Mutating a minibinder against a plant DM2 domain-containing protein

The starting design is a helical minibinder of 67 residues that lays its first helix against a largely helical surface of the target, a DM2 domain-containing protein from a flowering plant. The structures here are computed, and every statement about binding is a prediction from a modeled interface, not a measurement.

Target sequence: MDFSSKASYPSIAARHVLRLAQPACLQVAACAAPRPPSTAVKKKREPRGITKPRPVSPAMRDLLGVSEIPRTQALKLIWAYIKEHNLQDPENKKIIVCDEKLKTIFGGRDRVGFLEISGLINPHFLKEVE

Starting binder sequence: SDEEEAVTYASGLQAMSPKDVRDVIREALRRGISARALKRLLREFVGDDEDRYREIVRIIDEVAEES

Folding the sequences together gives this model.
Amino acid sequence: MDFSSKASYPSIAARHVLRLAQPACLQVAACAAPRPPSTAVKKKREPRGITKPRPVSPAMRDLLGVSEIPRTQALKLIWAYIKEHNLQDPENKKIIVCDEKLKTIFGGRDRVGFLEISGLINPHFLKEVE
Amino acid sequence: SDEEEAVTYASGLQAMSPKDVRDVIREALRRGISARALKRLLREFVGDDEDRYREIVRIIDEVAEES
Repeated sequence: MDFSSKASYPSIAARHVLRLAQPACLQVAACAAPRPPSTAVKKKREPRGITKPRPVSPAMRDLLGVSEIPRTQALKLIWAYIKEHNLQDPENKKIIVCDEKLKTIFGGRDRVGFLEISGLINPHFLKEVE
Repeated sequence: SDEEEAVTYASGLQAMSPKDVRDVIREALRRGISARALKRLLREFVGDDEDRYREIVRIIDEVAEES
């Protein structure tokens, strides 16, 4: 199960579902979630760069509800959070007005430009052993 | 990295107001991000909203022809 083809769902459901199980990387649907989360990938086998799952800092985990996530999915969840909580400045949608959770991720800043998001979350992706 | 920058623009593009979409695309192309890369990454962030995807893709094509 990937997020690439799914309909947009800015509502609350996605957040609450994460509480039910360990959806090992969106391997939800119980198909492979509880036991062997790392089953064969139906799409690309060896993701690299921004699609490779990476462990995240505790603050990021508290926001997203997962301990590992690809950078692209993290951005997708962050934007879903931003939209769900109406954190974009209505007069300038390029600016995000951070709430308490986002401040923890965005270096304590109250307002950040959307182009800054990638750089601000980089420290929250922990280095893998390699 | 260049890939991280393209993802940043694509992720923001899906959330921009109509007045900003063209300017964000123009800046992305000026930074060297290809229209093809923007479209590919945009799909990841727009999901199944085909109308939104096609609207933004149309603008990407228009701005790319300006350059």

Along that helix, Glu3 and Val7 rest on target Ile50, Glu4 forms a salt bridge with target Arg71, and Thr8 and Tyr9 lie against target Leu115. Binder Thr8, Ser11 and Gln14 hydrogen bond to target Ser118, Trp79 and Lys83, respectively, and Ala15 sits on the same tryptophan. Farther along the binder, Met16, Asp20 and Val24 meet a patch formed by target Lys93, Lys94 and Phe114, while Phe45 leans on target Leu75 and Lys76. Each mutant is built on and compared with the best design so far, called the reference.

When glutamate is introduced in place of Gly47, predicted binding is essentially unchanged. This loop glycine has no steady contact with the target, and the glutamate only grazes target Lys76. Opposite charges seem to add little at such a glancing contact, and the starting design remains the reference.

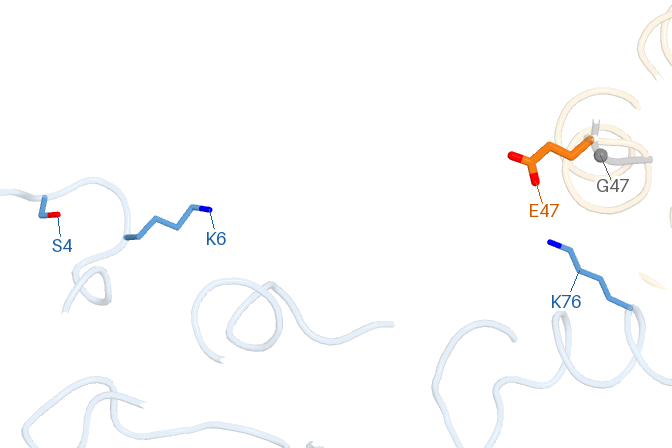
Glutamate (orange) in place of binder Gly47 (gray), with target Ser4, Lys6 and Lys76 in blue. These views use one predicted model apiece and draw its polar contacts as dashes; only those that persist from model to model count as bonds in the text.

For the mutant with asparagine in place of Gly12, the predicted result is a large loss of binding. Glycine, in the first helix, lightly brushes target Trp79 and Phe114. Asparagine presses on Phe114, but binder Ala15 switches its backbone hydrogen bond from target Gln88 to Lys83, and binder Met16 leaves target Lys93. A side chain here probably crowds a close approach between the proteins, so glycine stays.

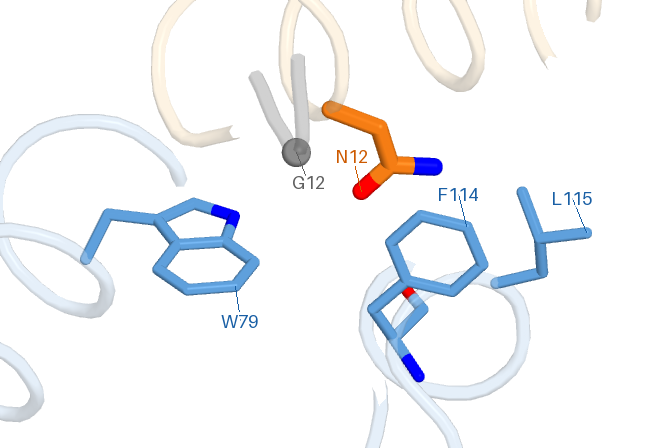
Asparagine in place of binder Gly12, with target Trp79, Phe114 and Leu115.

With glutamate in place of Asp20, binding is expected to increase. Aspartate, on the second helix, touches only target Lys94. Glutamate lies against both Lys93 and Lys94 and hydrogen bonds to the backbone of Lys93, while binder Val24 also comes to meet Lys94. The charge is the same, so the extra methylene's reach toward this target loop is the likely benefit. This mutant becomes the reference.

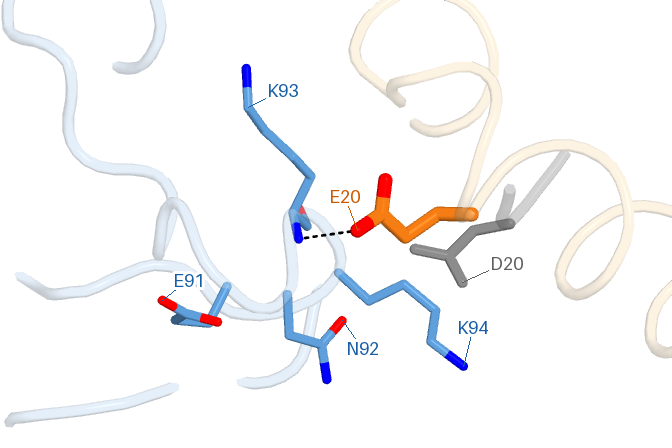
Glutamate in place of binder Asp20, with target Glu91, Asn92, Lys93 and Lys94.

When isoleucine is introduced in place of Val7, modeled binding stays about the same. Both branched side chains rest on target Ile50 and Thr72, and the added carbon finds no new partner. Valine is retained.

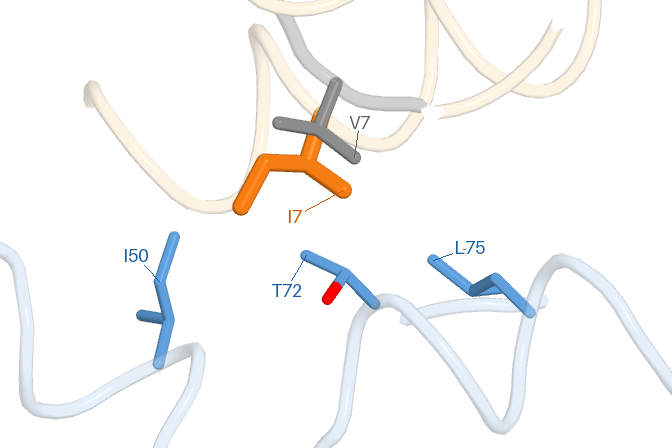
Isoleucine in place of binder Val7, with target Ile50, Thr72 and Leu75.

For leucine in place of Ala15, the prediction is a loss relative to the reference. Leucine keeps alanine's contact with target Trp79 and its backbone hydrogen bond to target Gln88, and also reaches target Lys83. However, binder Gln14 loses its hydrogen bond to that lysine, and binder Met16 loses touch with target Lys93. The larger side chain appears to fit at its neighbors' expense and is not kept.

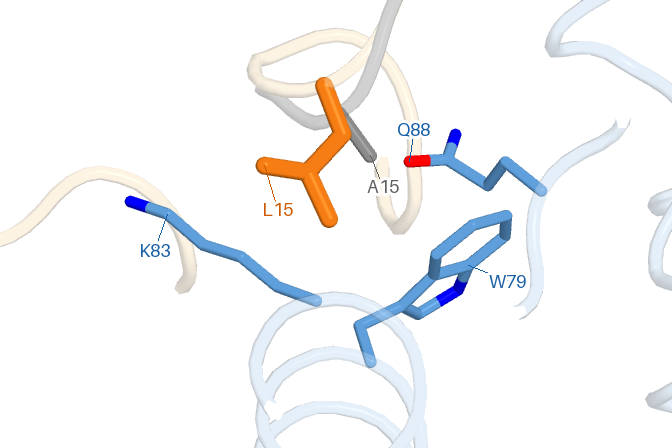
Leucine in place of binder Ala15, with target Trp79, Lys83 and Gln88.

With valine in place of Glu44, binding is expected to stay level with the reference. This third-helix position hydrogen bonds to target Lys76 through its backbone both before and after, which may explain why the side chain matters little. The reference is unchanged.

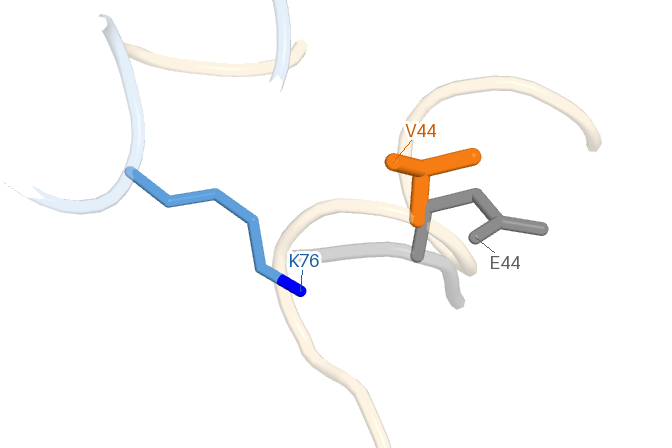
Valine in place of binder Glu44, with target Lys76.

When tyrosine in place of Glu4 and threonine in place of Val24 are introduced together, predicted binding improves. Tyrosine gives up the salt bridge with target Arg71, but lies against target Ile50, Arg71 and Ser118 and hydrogen bonds to the Ser118 backbone, a role suited to a broad ring tipped with a hydroxyl. Threonine keeps valine's contact with target Phe114 and loses the one with Lys94. Elsewhere, binder Ala15 gains contact with target Lys83, and binder Met16 parts from target Lys93. Neither mutation is tested alone, so the gain belongs to the pair, and both enter the reference.

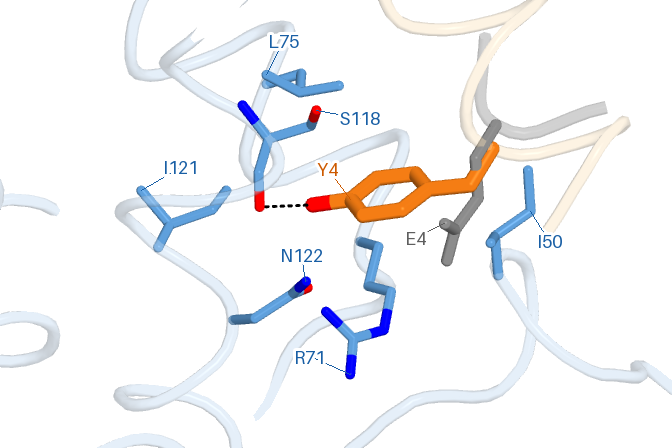
Tyrosine in place of binder Glu4, with nearby target residues including Ile50, Arg71 and Ser118.

For glutamine in place of Glu20, the computed result is weaker binding. Glutamine still touches target Lys94, but trades glutamate's hold on target Lys93 for a hydrogen bond to Asn92, and binder Ala15 slips off target Lys83. Since the side chains are similar in length, this suggests that negative charge matters beside the loop's lysines. Glutamate stays.

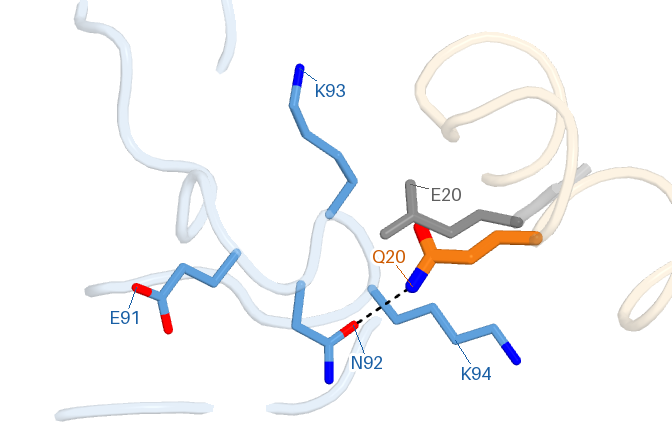
Glutamine in place of binder Glu20, with target Glu91, Asn92, Lys93 and Lys94.

With valine in place of Ala15 and aspartate in place of Phe45, binding is expected to fall sharply. In the reference, alanine fits against target Trp79 and Lys83, and phenylalanine covers target Leu75 and Lys76. The mutant cannot be placed reliably on the target, so its contacts are unknown. A branched valine could crowd the first site, and aspartate could put a charge against a greasy surface at the second, but their effects cannot be separated. Neither is kept.

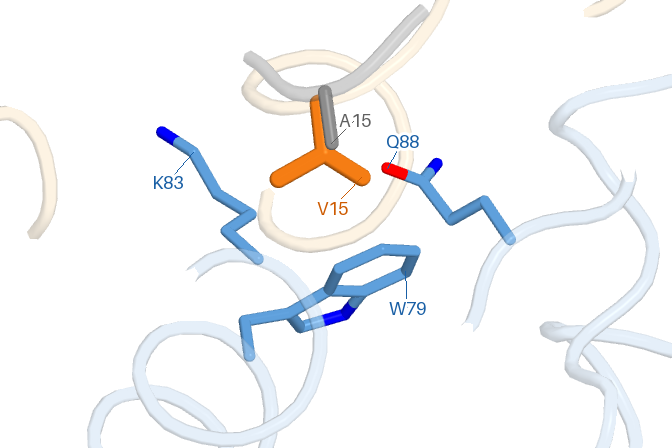
Valine in place of binder Ala15, laid onto the earlier design's pose, with target Trp79, Lys83 and Gln88.

When isoleucine is introduced in place of Ser11, predicted binding weakens. Serine touches target Leu75 and hydrogen bonds with target Trp79, whereas isoleucine touches both without hydrogen bonding. Target Leu75 also gains contact with binder Tyr4 and loses binder Phe45. Added hydrophobic bulk apparently does not make up for a small, well-placed hydroxyl, and serine is retained.

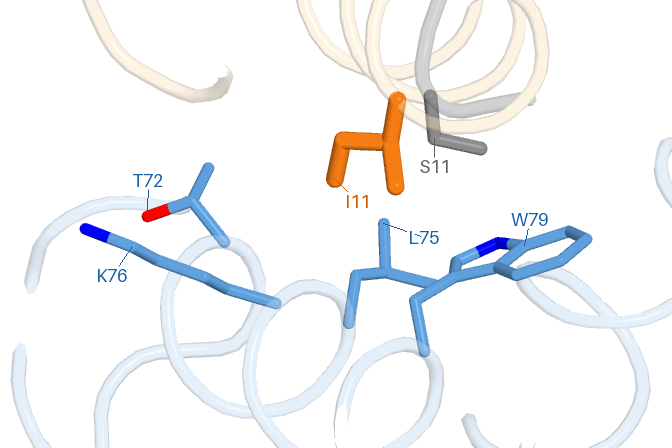
Isoleucine in place of binder Ser11, with target Thr72, Leu75, Lys76 and Trp79.

For aspartate in place of Glu20 combined with lysine in place of Glu44, the prediction is a loss. Aspartate lets go of target Lys93 and keeps only Lys94. At position 44, glutamate's faint contact with target Lys76 becomes similarly faint contact with target Thr51, Thr72 and Lys76. Binder Met16 regains target Lys93, but Tyr4 loses its hydrogen bond to target Ser118 and Ala15 leaves target Lys83. The earlier single mutation at position 20 points to the shorter acid as a cause, though the lysine may contribute. Both are set aside.

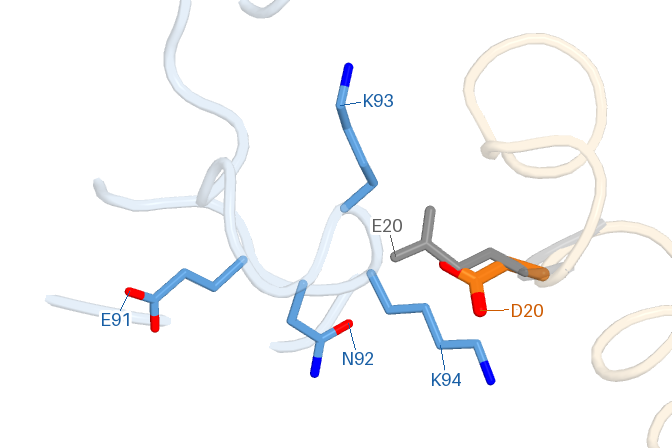
Aspartate in place of binder Glu20, with target Glu91, Asn92, Lys93 and Lys94.

With serine in place of Thr8, binding is expected to decrease. Threonine nestles against target Leu115 and Ser118 and hydrogen bonds to the latter. Serine retains only the Leu115 contact, and binder Tyr4 loses its hold on target Ser118 as well. Threonine's methyl group probably both fills space and orients the hydroxyl, so the reference keeps it.

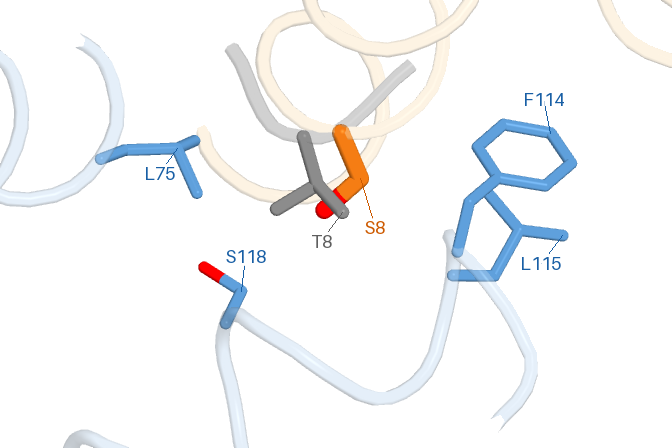
Serine in place of binder Thr8, with target Leu75, Phe114, Leu115 and Ser118.

When aspartates are introduced in place of both Ser11 and Ser17, predicted binding is greatly weakened. In the reference, Ser11 sits against target Leu75 and bonds to Trp79, while Ser17, in a loop, just skims target Lys93. No dependable arrangement emerges for the mutant complex. Burying a charge at position 11 is a plausible cost, but neither mutation is tested alone, and both are dropped.

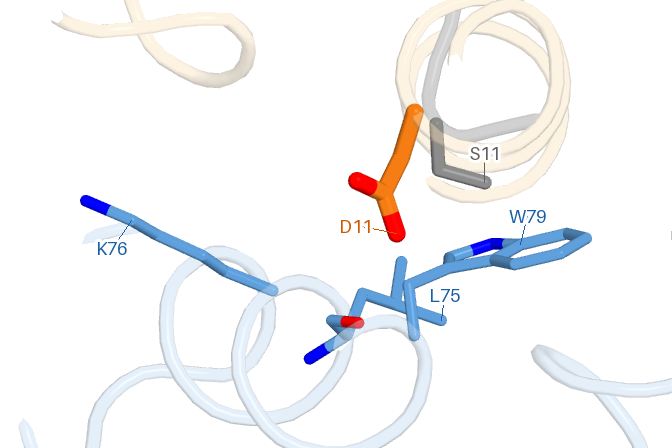
Aspartate in place of binder Ser11, laid onto the earlier design's pose, with target Leu75, Lys76 and Trp79.

For phenylalanine in place of Met16, the predicted result is a gain over the reference. From the loop after the first helix, methionine touches target Lys94 and Phe114. Phenylalanine keeps both and adds target Trp79 and Lys93. Its flat ring likely suits a hollow lined by aromatic rings and the hydrocarbon stems of lysines. Binder Ser11 loses its backbone hydrogen bond to target Trp79 but keeps the side-chain one. This mutant becomes the reference.

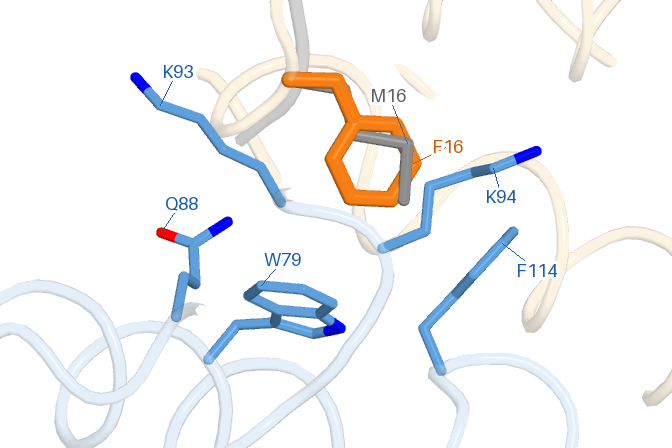
Phenylalanine in place of binder Met16, with target Trp79, Gln88, Lys93, Lys94 and Phe114.

With leucine in place of Ser11 and tyrosine in place of Gly12, binding is expected to drop steeply. Both original residues face target Trp79, serine with a hydrogen bond and glycine with a light touch. The mutant's placement is too uncertain to yield contacts. Crowding would fit the earlier losses from larger residues at each position, although each mutation's share is unknown. The reference stands.

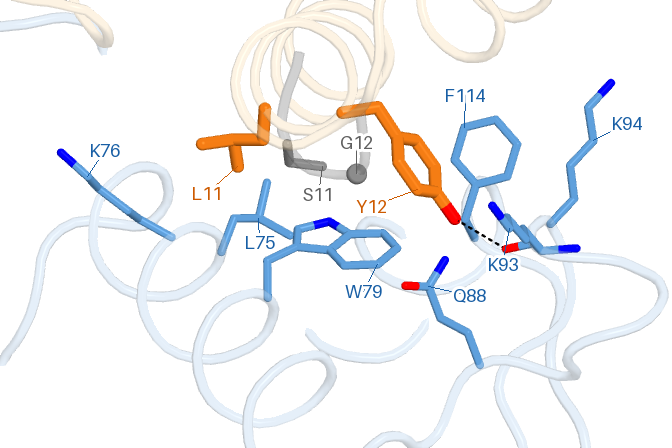
Leucine in place of binder Ser11 and tyrosine in place of Gly12, with target residues including Leu75, Trp79 and Phe114.

When glutamate is introduced in place of Gln14, modeled binding weakens. Glutamine rests against target Lys83, and glutamate forms a salt bridge with it. That looks favorable, so the contacts do not explain the loss. In general, a salt bridge need not repay the cost of taking water away from its charges. Glutamine stays.

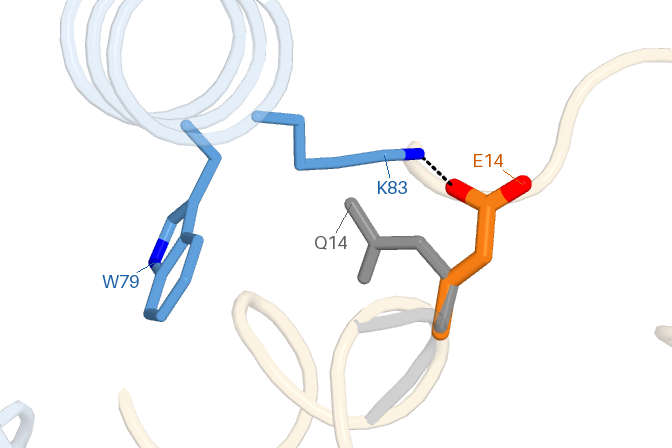
Glutamate in place of binder Gln14, with target Trp79 and Lys83.

For tyrosine in place of Glu20, the prediction is a large loss. Tyrosine spreads over target Asn92, Lys93 and Lys94, and hydrogen bonds to the backbone of Glu91 instead of Lys93. Meanwhile, binder Tyr4 comes away from target Ser118 and binder Ala15 from target Lys83. The mutation removes the negative charge, and the bulky ring may also shift the binder enough to loosen its first helix. It is not kept.

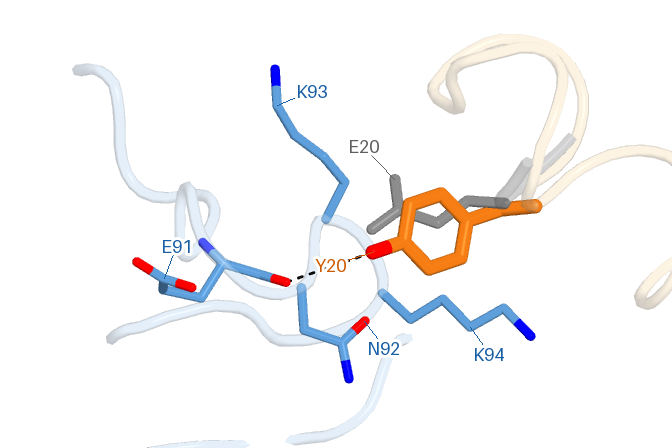
Tyrosine in place of binder Glu20, with target Glu91, Asn92, Lys93 and Lys94.

The best design overall carries tyrosine in place of Glu4, phenylalanine in place of Met16, glutamate in place of Asp20 and threonine in place of Val24. It is predicted to bind far better than the starting design, and its interface is modeled with confidence.

Final binder sequence: SDEYEAVTYASGLQAFSPKEVRDTIREALRRGISARALKRLLREFVGDDEDRYREIVRIIDEVAEES

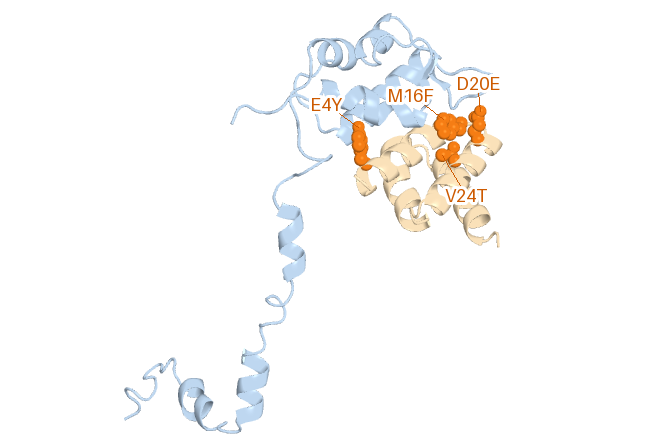
The whole final complex, with the target in pale blue, the binder in pale orange and side chains that differ from the start as orange spheres.

Against this target, the predictions favor a first helix that stays small where it passes target Trp79, with a hydrogen-bonding serine at binder position 11, glycine at 12 and alanine at 15. They prefer threonine at 8 against target Leu115 and Ser118, and glutamine over glutamate at 14. Tyrosine at 4, reaching target Ile50, Arg71 and Ser118, is favored as a pair with threonine at 24 on target Phe114.

Beside the target's Lys93 and Lys94, the predictions favor an aromatic phenylalanine at binder position 16 and glutamate at 20, where both length and charge seem to count. Binder Phe45 is sensibly kept on target Leu75 and Lys76, though it is never mutated alone, while the single mutations at binder positions 7, 44 and 47 make little predicted difference. The changes to avoid are added bulk at 11, 12 or 15, a trimmed side chain at 8, and a shorter acid or an uncharged residue at 20.